Client: The target is a bacterial UBP-type domain-containing protein: MPAPTATPQADRCQECGSTWNLRLCATCGHVGCCESQHGDARTHALASGHPVIYQMPAESGFIWCYAERRYVG

The starting antibody Fv is: VH: QVQLVQSGAEVKKPGSSVKVSCKASGYTFDTYYIHWVRQAPGQGLEWIGVILPKYDLDAYNQKFKGRATITADKSTSTAYMELSSLRSEDTAVYYCARSVSLYYTDRGDFDVWGQGTLVTVSS VL: QIQLTQSPSSLSASVGDRVTITCSASSSLNYIYWYQQKPGKAPKAWIYKTSNLESGVPSRFSGSGSGTDYTLTISSLQPEDFATYYCQQNYYTPPTFGGGTKVEIK

Consultant: All structures and binding changes here are computational predictions, not observations.

Client: Numbering each chain sequentially, heavy Tyr55 in CDR-H2 rests against target Ala67, Glu68 and Arg69. Does heavy Y55E strengthen binding?

Consultant: No, predicted binding matches the start, which remains the working design. Glutamate forms a salt bridge with target Arg69, perhaps offsetting the lost packing.

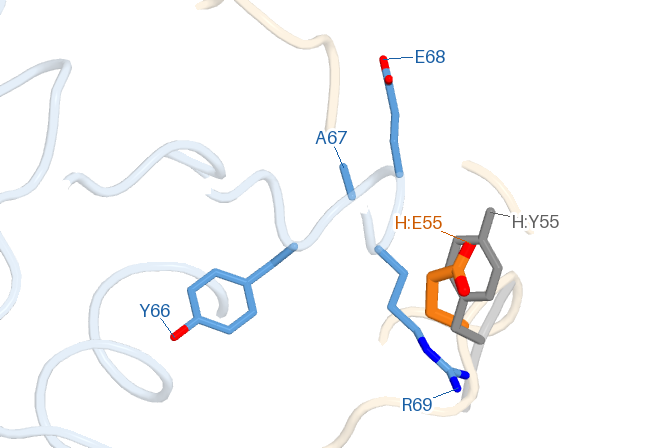
Heavy Y55E, old side chain gray and new orange, with target Tyr66 to Arg69 in blue. These views use one predicted model apiece and draw its polar contacts as dashes; the text follows the consensus of the predictions, so the two can differ.

Client: Light Tyr91 and Pro95 in CDR-L3 together contact target Gln14, Cys28, His30, His44 and Ala47. Is heavy L102I + light I32V + light Y91H + light P95L a stronger or weaker candidate?

Consultant: Neither, by prediction. Light His91 loses target Gln14 and His30, while heavy Ile102 in CDR-H3 gains target Ala67, possibly compensating.

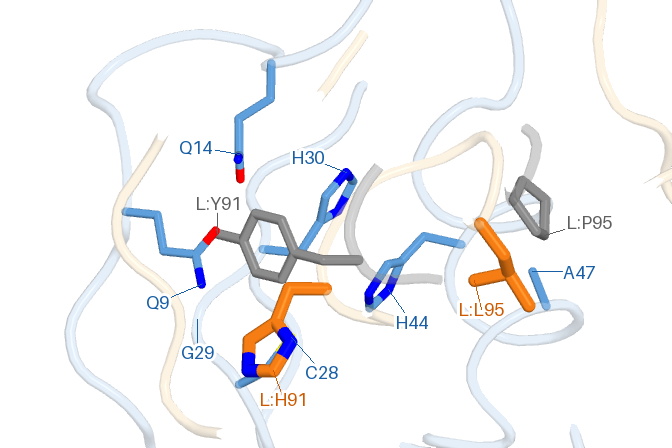
Light Y91H + P95L with target Gln14, Cys28, His44 and Ala47.

Client: Heavy His35 in CDR-H1 touches target Ala47; heavy Asp58 and Ala59 in CDR-H2 meet target Arg42, Thr43 and Leu46. Up, down or flat for heavy H35L + D58W + A59Y?

Consultant: Sharply down in the prediction, with no reliable bound structure. The larger side chains may crowd the interface.

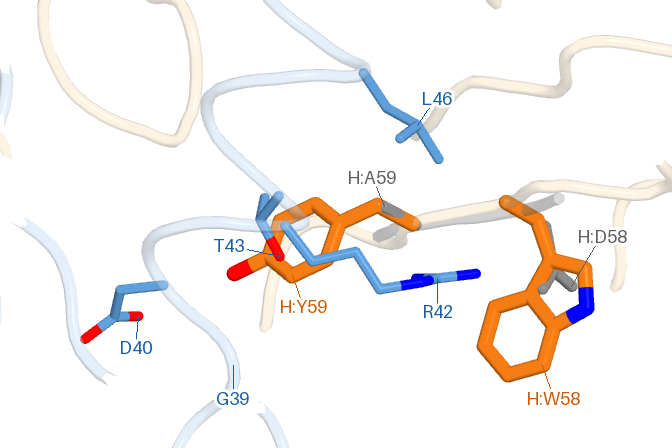
Heavy D58W + A59Y overlaid on the earlier pose, with target Arg42, Thr43 and Leu46.

Client: Light Thr93 in CDR-L3 contacts target Glu15, Thr43 and His44. Does heavy I34L + heavy L102Y + heavy Y104S + light T93S improve binding?

Consultant: No, modelled binding is similar. Light Ser93 trades a hydrogen bond to target Glu15 for one to the His44 backbone, plausibly an even exchange. The heavy positions hardly engage, before or after.

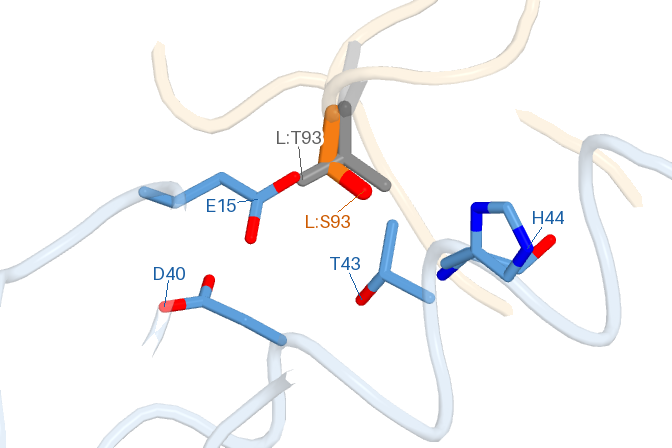
Light T93S with target Glu15, Thr43 and His44.

Client: Heavy Val50 and Ala59 touch target Leu46, heavy Tyr103 grazes target Pro51, and light Tyr92 meets target Gln14. Is heavy V50F + heavy A59Y + heavy Y103V + light Y92T stronger or weaker?

Consultant: Much weaker, as computed, and its placement is uncertain. Heavy A59Y is again a suspect, though not isolated.

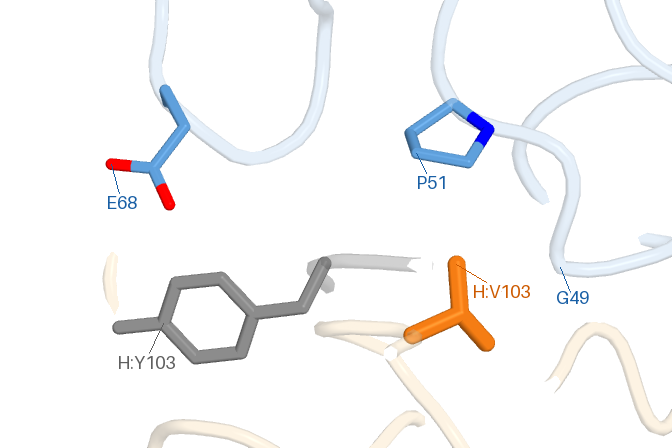
Heavy Y103V overlaid on the earlier pose, with target Gly49, Pro51 and Glu68.

Client: Heavy Tyr55 lies along target Ala67 to Arg69; heavy Ser99 and Leu102 in CDR-H3 lack steady contacts. Which way does heavy Y55N + S99I + L102Y move binding?

Consultant: Up, by prediction, making this the working design. Heavy Asn55 hydrogen-bonds to the backbone of target Ala67, heavy Tyr102 covers target Ala67 and Glu68, and heavy Ile99 brushes target Ala47 to Gly49. Any of these could contribute.

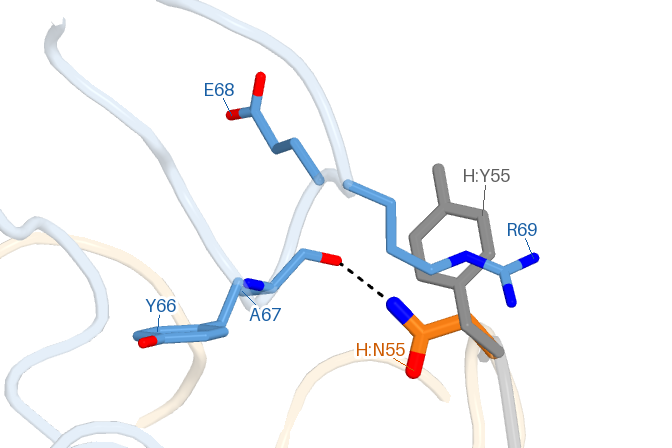
Heavy Y55N with target Tyr66 to Arg69.

Client: Heavy Tyr33 in CDR-H1 sits against target Leu46 and Gly49. Does heavy Y33G bring stronger binding?

Consultant: No, it is predicted to match the working design. Glycine loses both contacts, but shifts in neighboring CDR-H2 contacts may compensate.

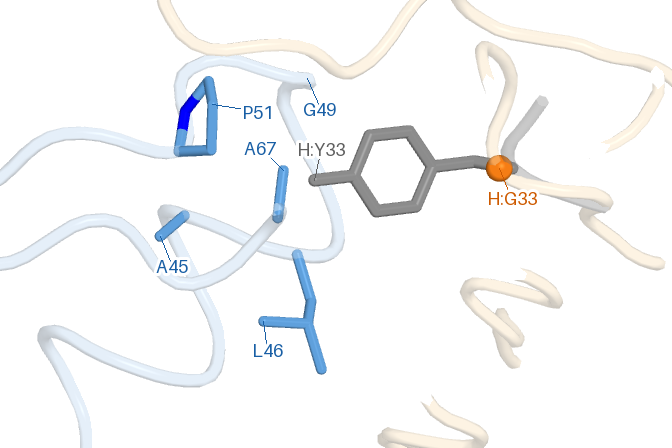
Heavy Y33G with target Leu46 and Gly49.

Client: Light Thr93 hydrogen-bonds to target Glu15. Would light T93N be stronger or weaker?

Consultant: Neither; it is modelled as equivalent. Asparagine keeps the backbone bond to target Glu15 and bonds to the backbones of target Asp40 and His44, apparently another even polar exchange.

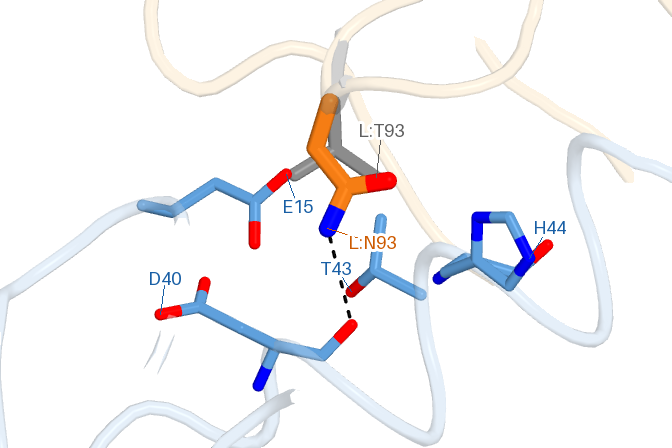
Light T93N with target Glu15, Asp40 and His44.

Client: Light Tyr91 touches target Gln9, Cys28 and His30 and hydrogen-bonds to target Gln14. Up, down or flat for light Y91L?

Consultant: Up in the prediction, so it is carried forward. Leucine keeps target Gln9, His30 and a backbone bond to His44, while losing the others. A compact nonpolar side chain may fit better, though the contacts alone don't explain the gain.

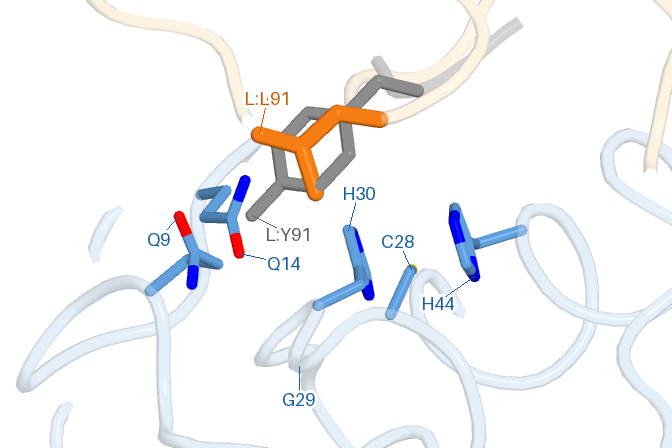
Light Y91L with target Gln9, Gln14, Cys28 and His30.

Client: Light Leu91 now leans on target Gln9 and His30. Does light L91N strengthen binding?

Consultant: No, predicted binding weakens. Asparagine hydrogen-bonds to target Gln9 but loses the packing. Since it is close to leucine in size, nonpolar contact seems to matter here.

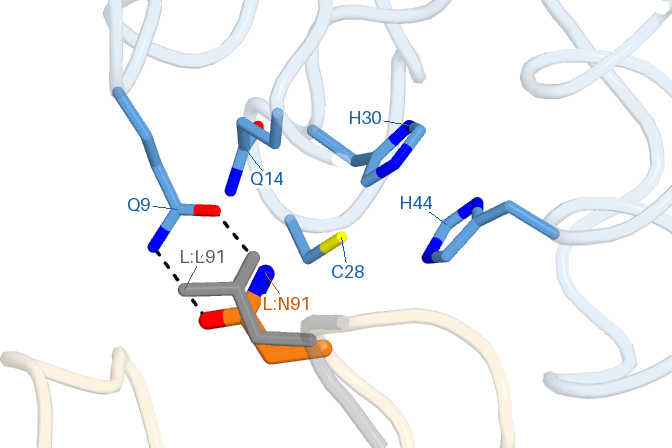
Light L91N with target Gln9 and His30.

Client: Besides that leucine's packing, heavy Arg107 in CDR-H3 skims target Ser48 and His50, and light Asn30 and Tyr31 in CDR-L1 skim target Cys28. Is heavy R107T + light N30F + light Y31V + light L91K stronger or weaker?

Consultant: Far weaker by prediction, without a dependable complex to inspect. Putting a charge in leucine's place may hurt, but so may the other substitutions.

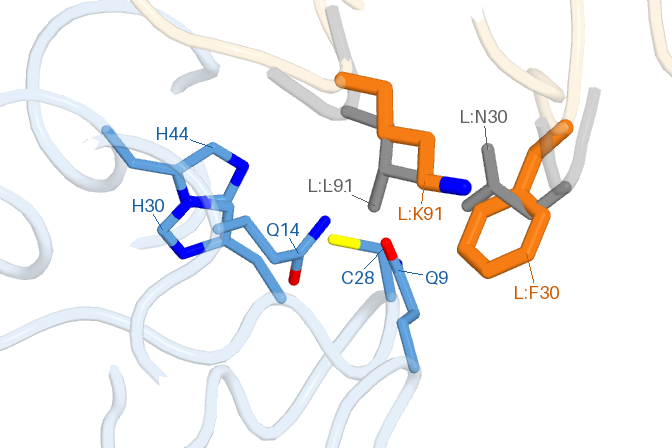
Light N30F + L91K with target Gln9, Cys28 and His30.

Client: Heavy Leu57 in CDR-H2 touches target Leu46 and Arg69, and light Thr93 touches target Glu15 and Thr43. Up, down or flat for heavy I34L + heavy L57E + heavy S101P + light T93S?

Consultant: Up, as computed, and this becomes the working design. Heavy Glu57 keeps the packing and forms salt bridges with target Arg42 and Arg69. Light Ser93 retains target Glu15, while heavy positions 34 and 101 still lack steady contacts. Charge pairing is the likeliest explanation, though this variant doesn't isolate it.

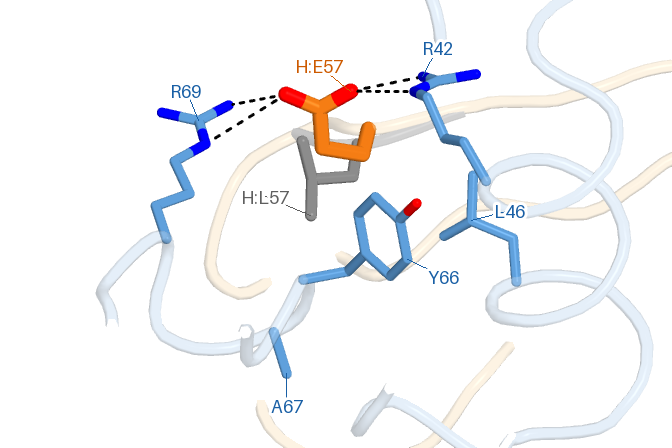
Heavy L57E with target Arg42, Leu46 and Arg69.

Client: Heavy E57L + heavy Y102G + light L91G + light S93T changes the residues contacting those arginines and target Ala67, Glu68, Gln9, His30 and Glu15. Does binding strengthen?

Consultant: No, modelled binding falls steeply. The salt bridges vanish and both glycines give up their predecessors' packing, probably outweighing new backbone hydrogen bonds.

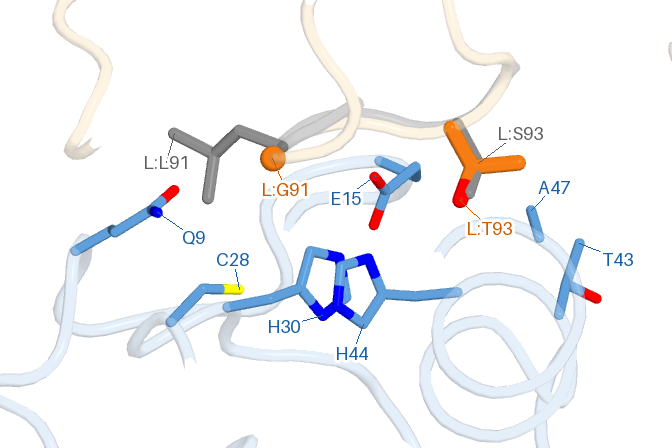
Light L91G + S93T with target Gln9, Glu15, His30 and Thr43.

Client: Heavy Thr31 in CDR-H1 has no steady target contact. Is heavy T31D stronger or weaker?

Consultant: Neither, by prediction. Aspartate likewise finds no partner, presumably being too distant.

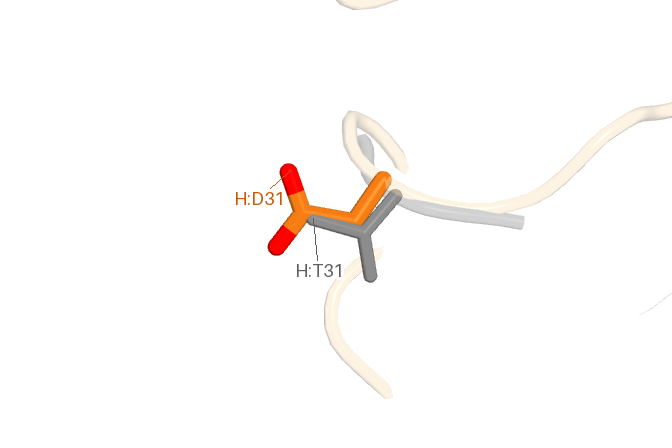
Heavy T31D, with no target residue near enough to draw.

Client: Heavy Ala59 nestles against target Thr43 and Leu46. Up, down or flat for heavy A59W?

Consultant: Far down in the prediction, with no trustworthy binding arrangement. This lone substitution suggests there is little room here, consistent with both variants containing heavy A59Y.

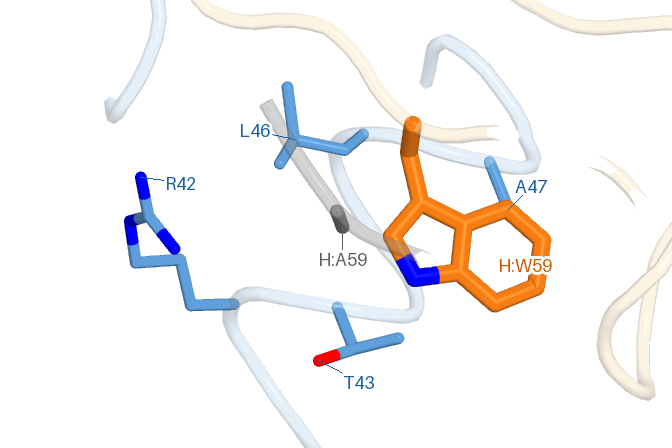
Heavy A59W with target Thr43 and Leu46.

Client: Heavy Asn55 bonds to the backbone of target Tyr66 and Ala67, heavy Glu57 pairs with the target arginines, and light Leu91 meets target Gln9 and His30. Does heavy N55Y + heavy E57L + heavy D109A + light L91G improve binding?

Consultant: No, predicted binding is much weaker. Heavy Tyr55 bonds to the backbone of target Glu68 instead, and heavy position 109 stays out of contact. Losing the salt bridges and light Leu91's packing probably contributes.

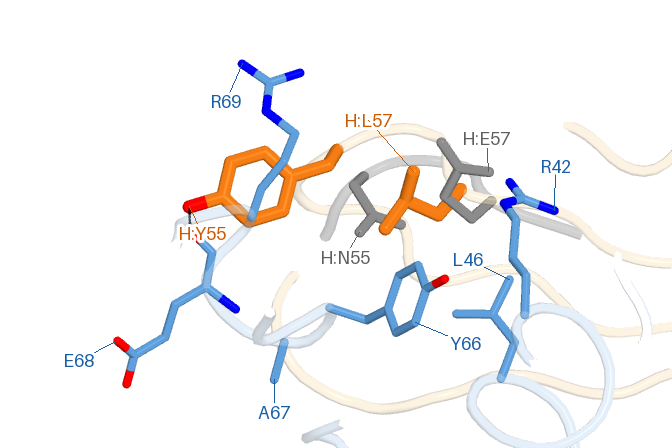
Heavy N55Y + E57L with target Arg42, Leu46 and Tyr66 to Arg69.

Client: Heavy Glu57 bridges target Arg42 and Arg69. Would heavy E57Y be stronger or weaker?

Consultant: Weaker, as modelled. Tyrosine lies against target Leu46, Tyr66 and Arg69 and hydrogen-bonds to that arginine, but this apparently cannot replace the negative charge.

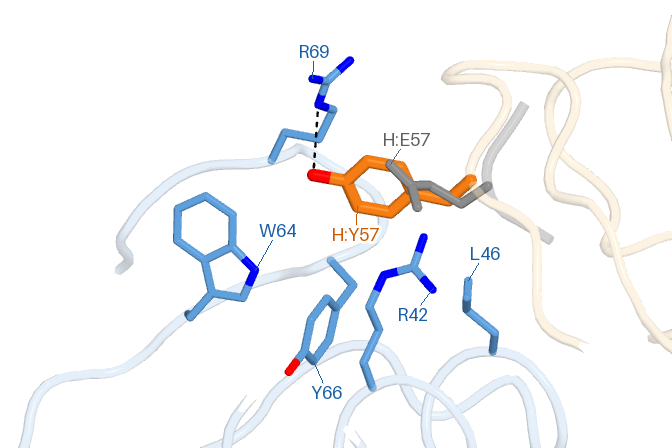
Heavy E57Y with target Arg42, Leu46, Tyr66 and Arg69.

Client: Which design is best overall?

Consultant: The one carrying heavy I34L + Y55N + L57E + S99I + S101P + L102Y and light Y91L + T93S. It has a confidently modelled interface and is predicted to bind far better than the start: VH: QVQLVQSGAEVKKPGSSVKVSCKASGYTFDTYYLHWVRQAPGQGLEWIGVILPKNDEDAYNQKFKGRATITADKSTSTAYMELSSLRSEDTAVYYCARIVPYYYTDRGDFDVWGQGTLVTVSS VL: QIQLTQSPSSLSASVGDRVTITCSASSSLNYIYWYQQKPGKAPKAWIYKTSNLESGVPSRFSGSGSGTDYTLTISSLQPEDFATYYCQQNLYSPPTFGGGTKVEIK

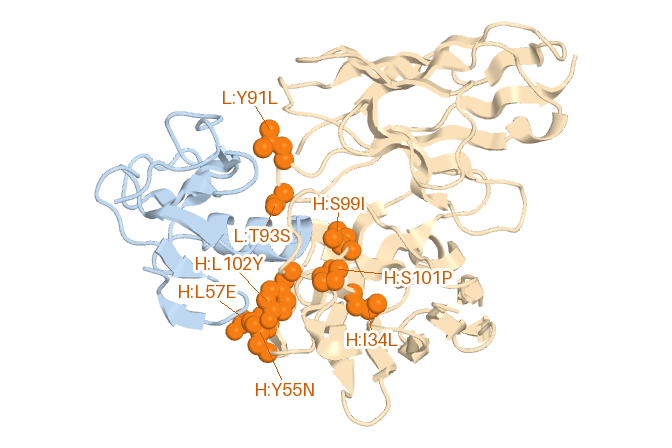
The final complex, target pale blue and binder pale orange, with side chains changed from the start as orange spheres.

Client: What does this target want from a binder?

Consultant: The predictions favor an acidic residue at heavy 57, between target Arg42 and Arg69, and a medium-sized nonpolar one at light 91, against target Gln9 and His30. They also favor keeping heavy 59 small, beside target Thr43 and Leu46. Single substitutions support all three.

Heavy Asn55, bonding to the target backbone, and heavy Tyr102, covering target Ala67 and Glu68, are favored only as part of a group. Heavy His35, Trp47 and Val50 and light Pro95 supply packing around target Leu46 and Ala47, while light 93 accepts several small polar side chains. For predicted binding, avoid bulky aromatics at heavy 59, losing the charge at heavy 57, and trading light Leu91 for asparagine or, less certainly, glycine or lysine.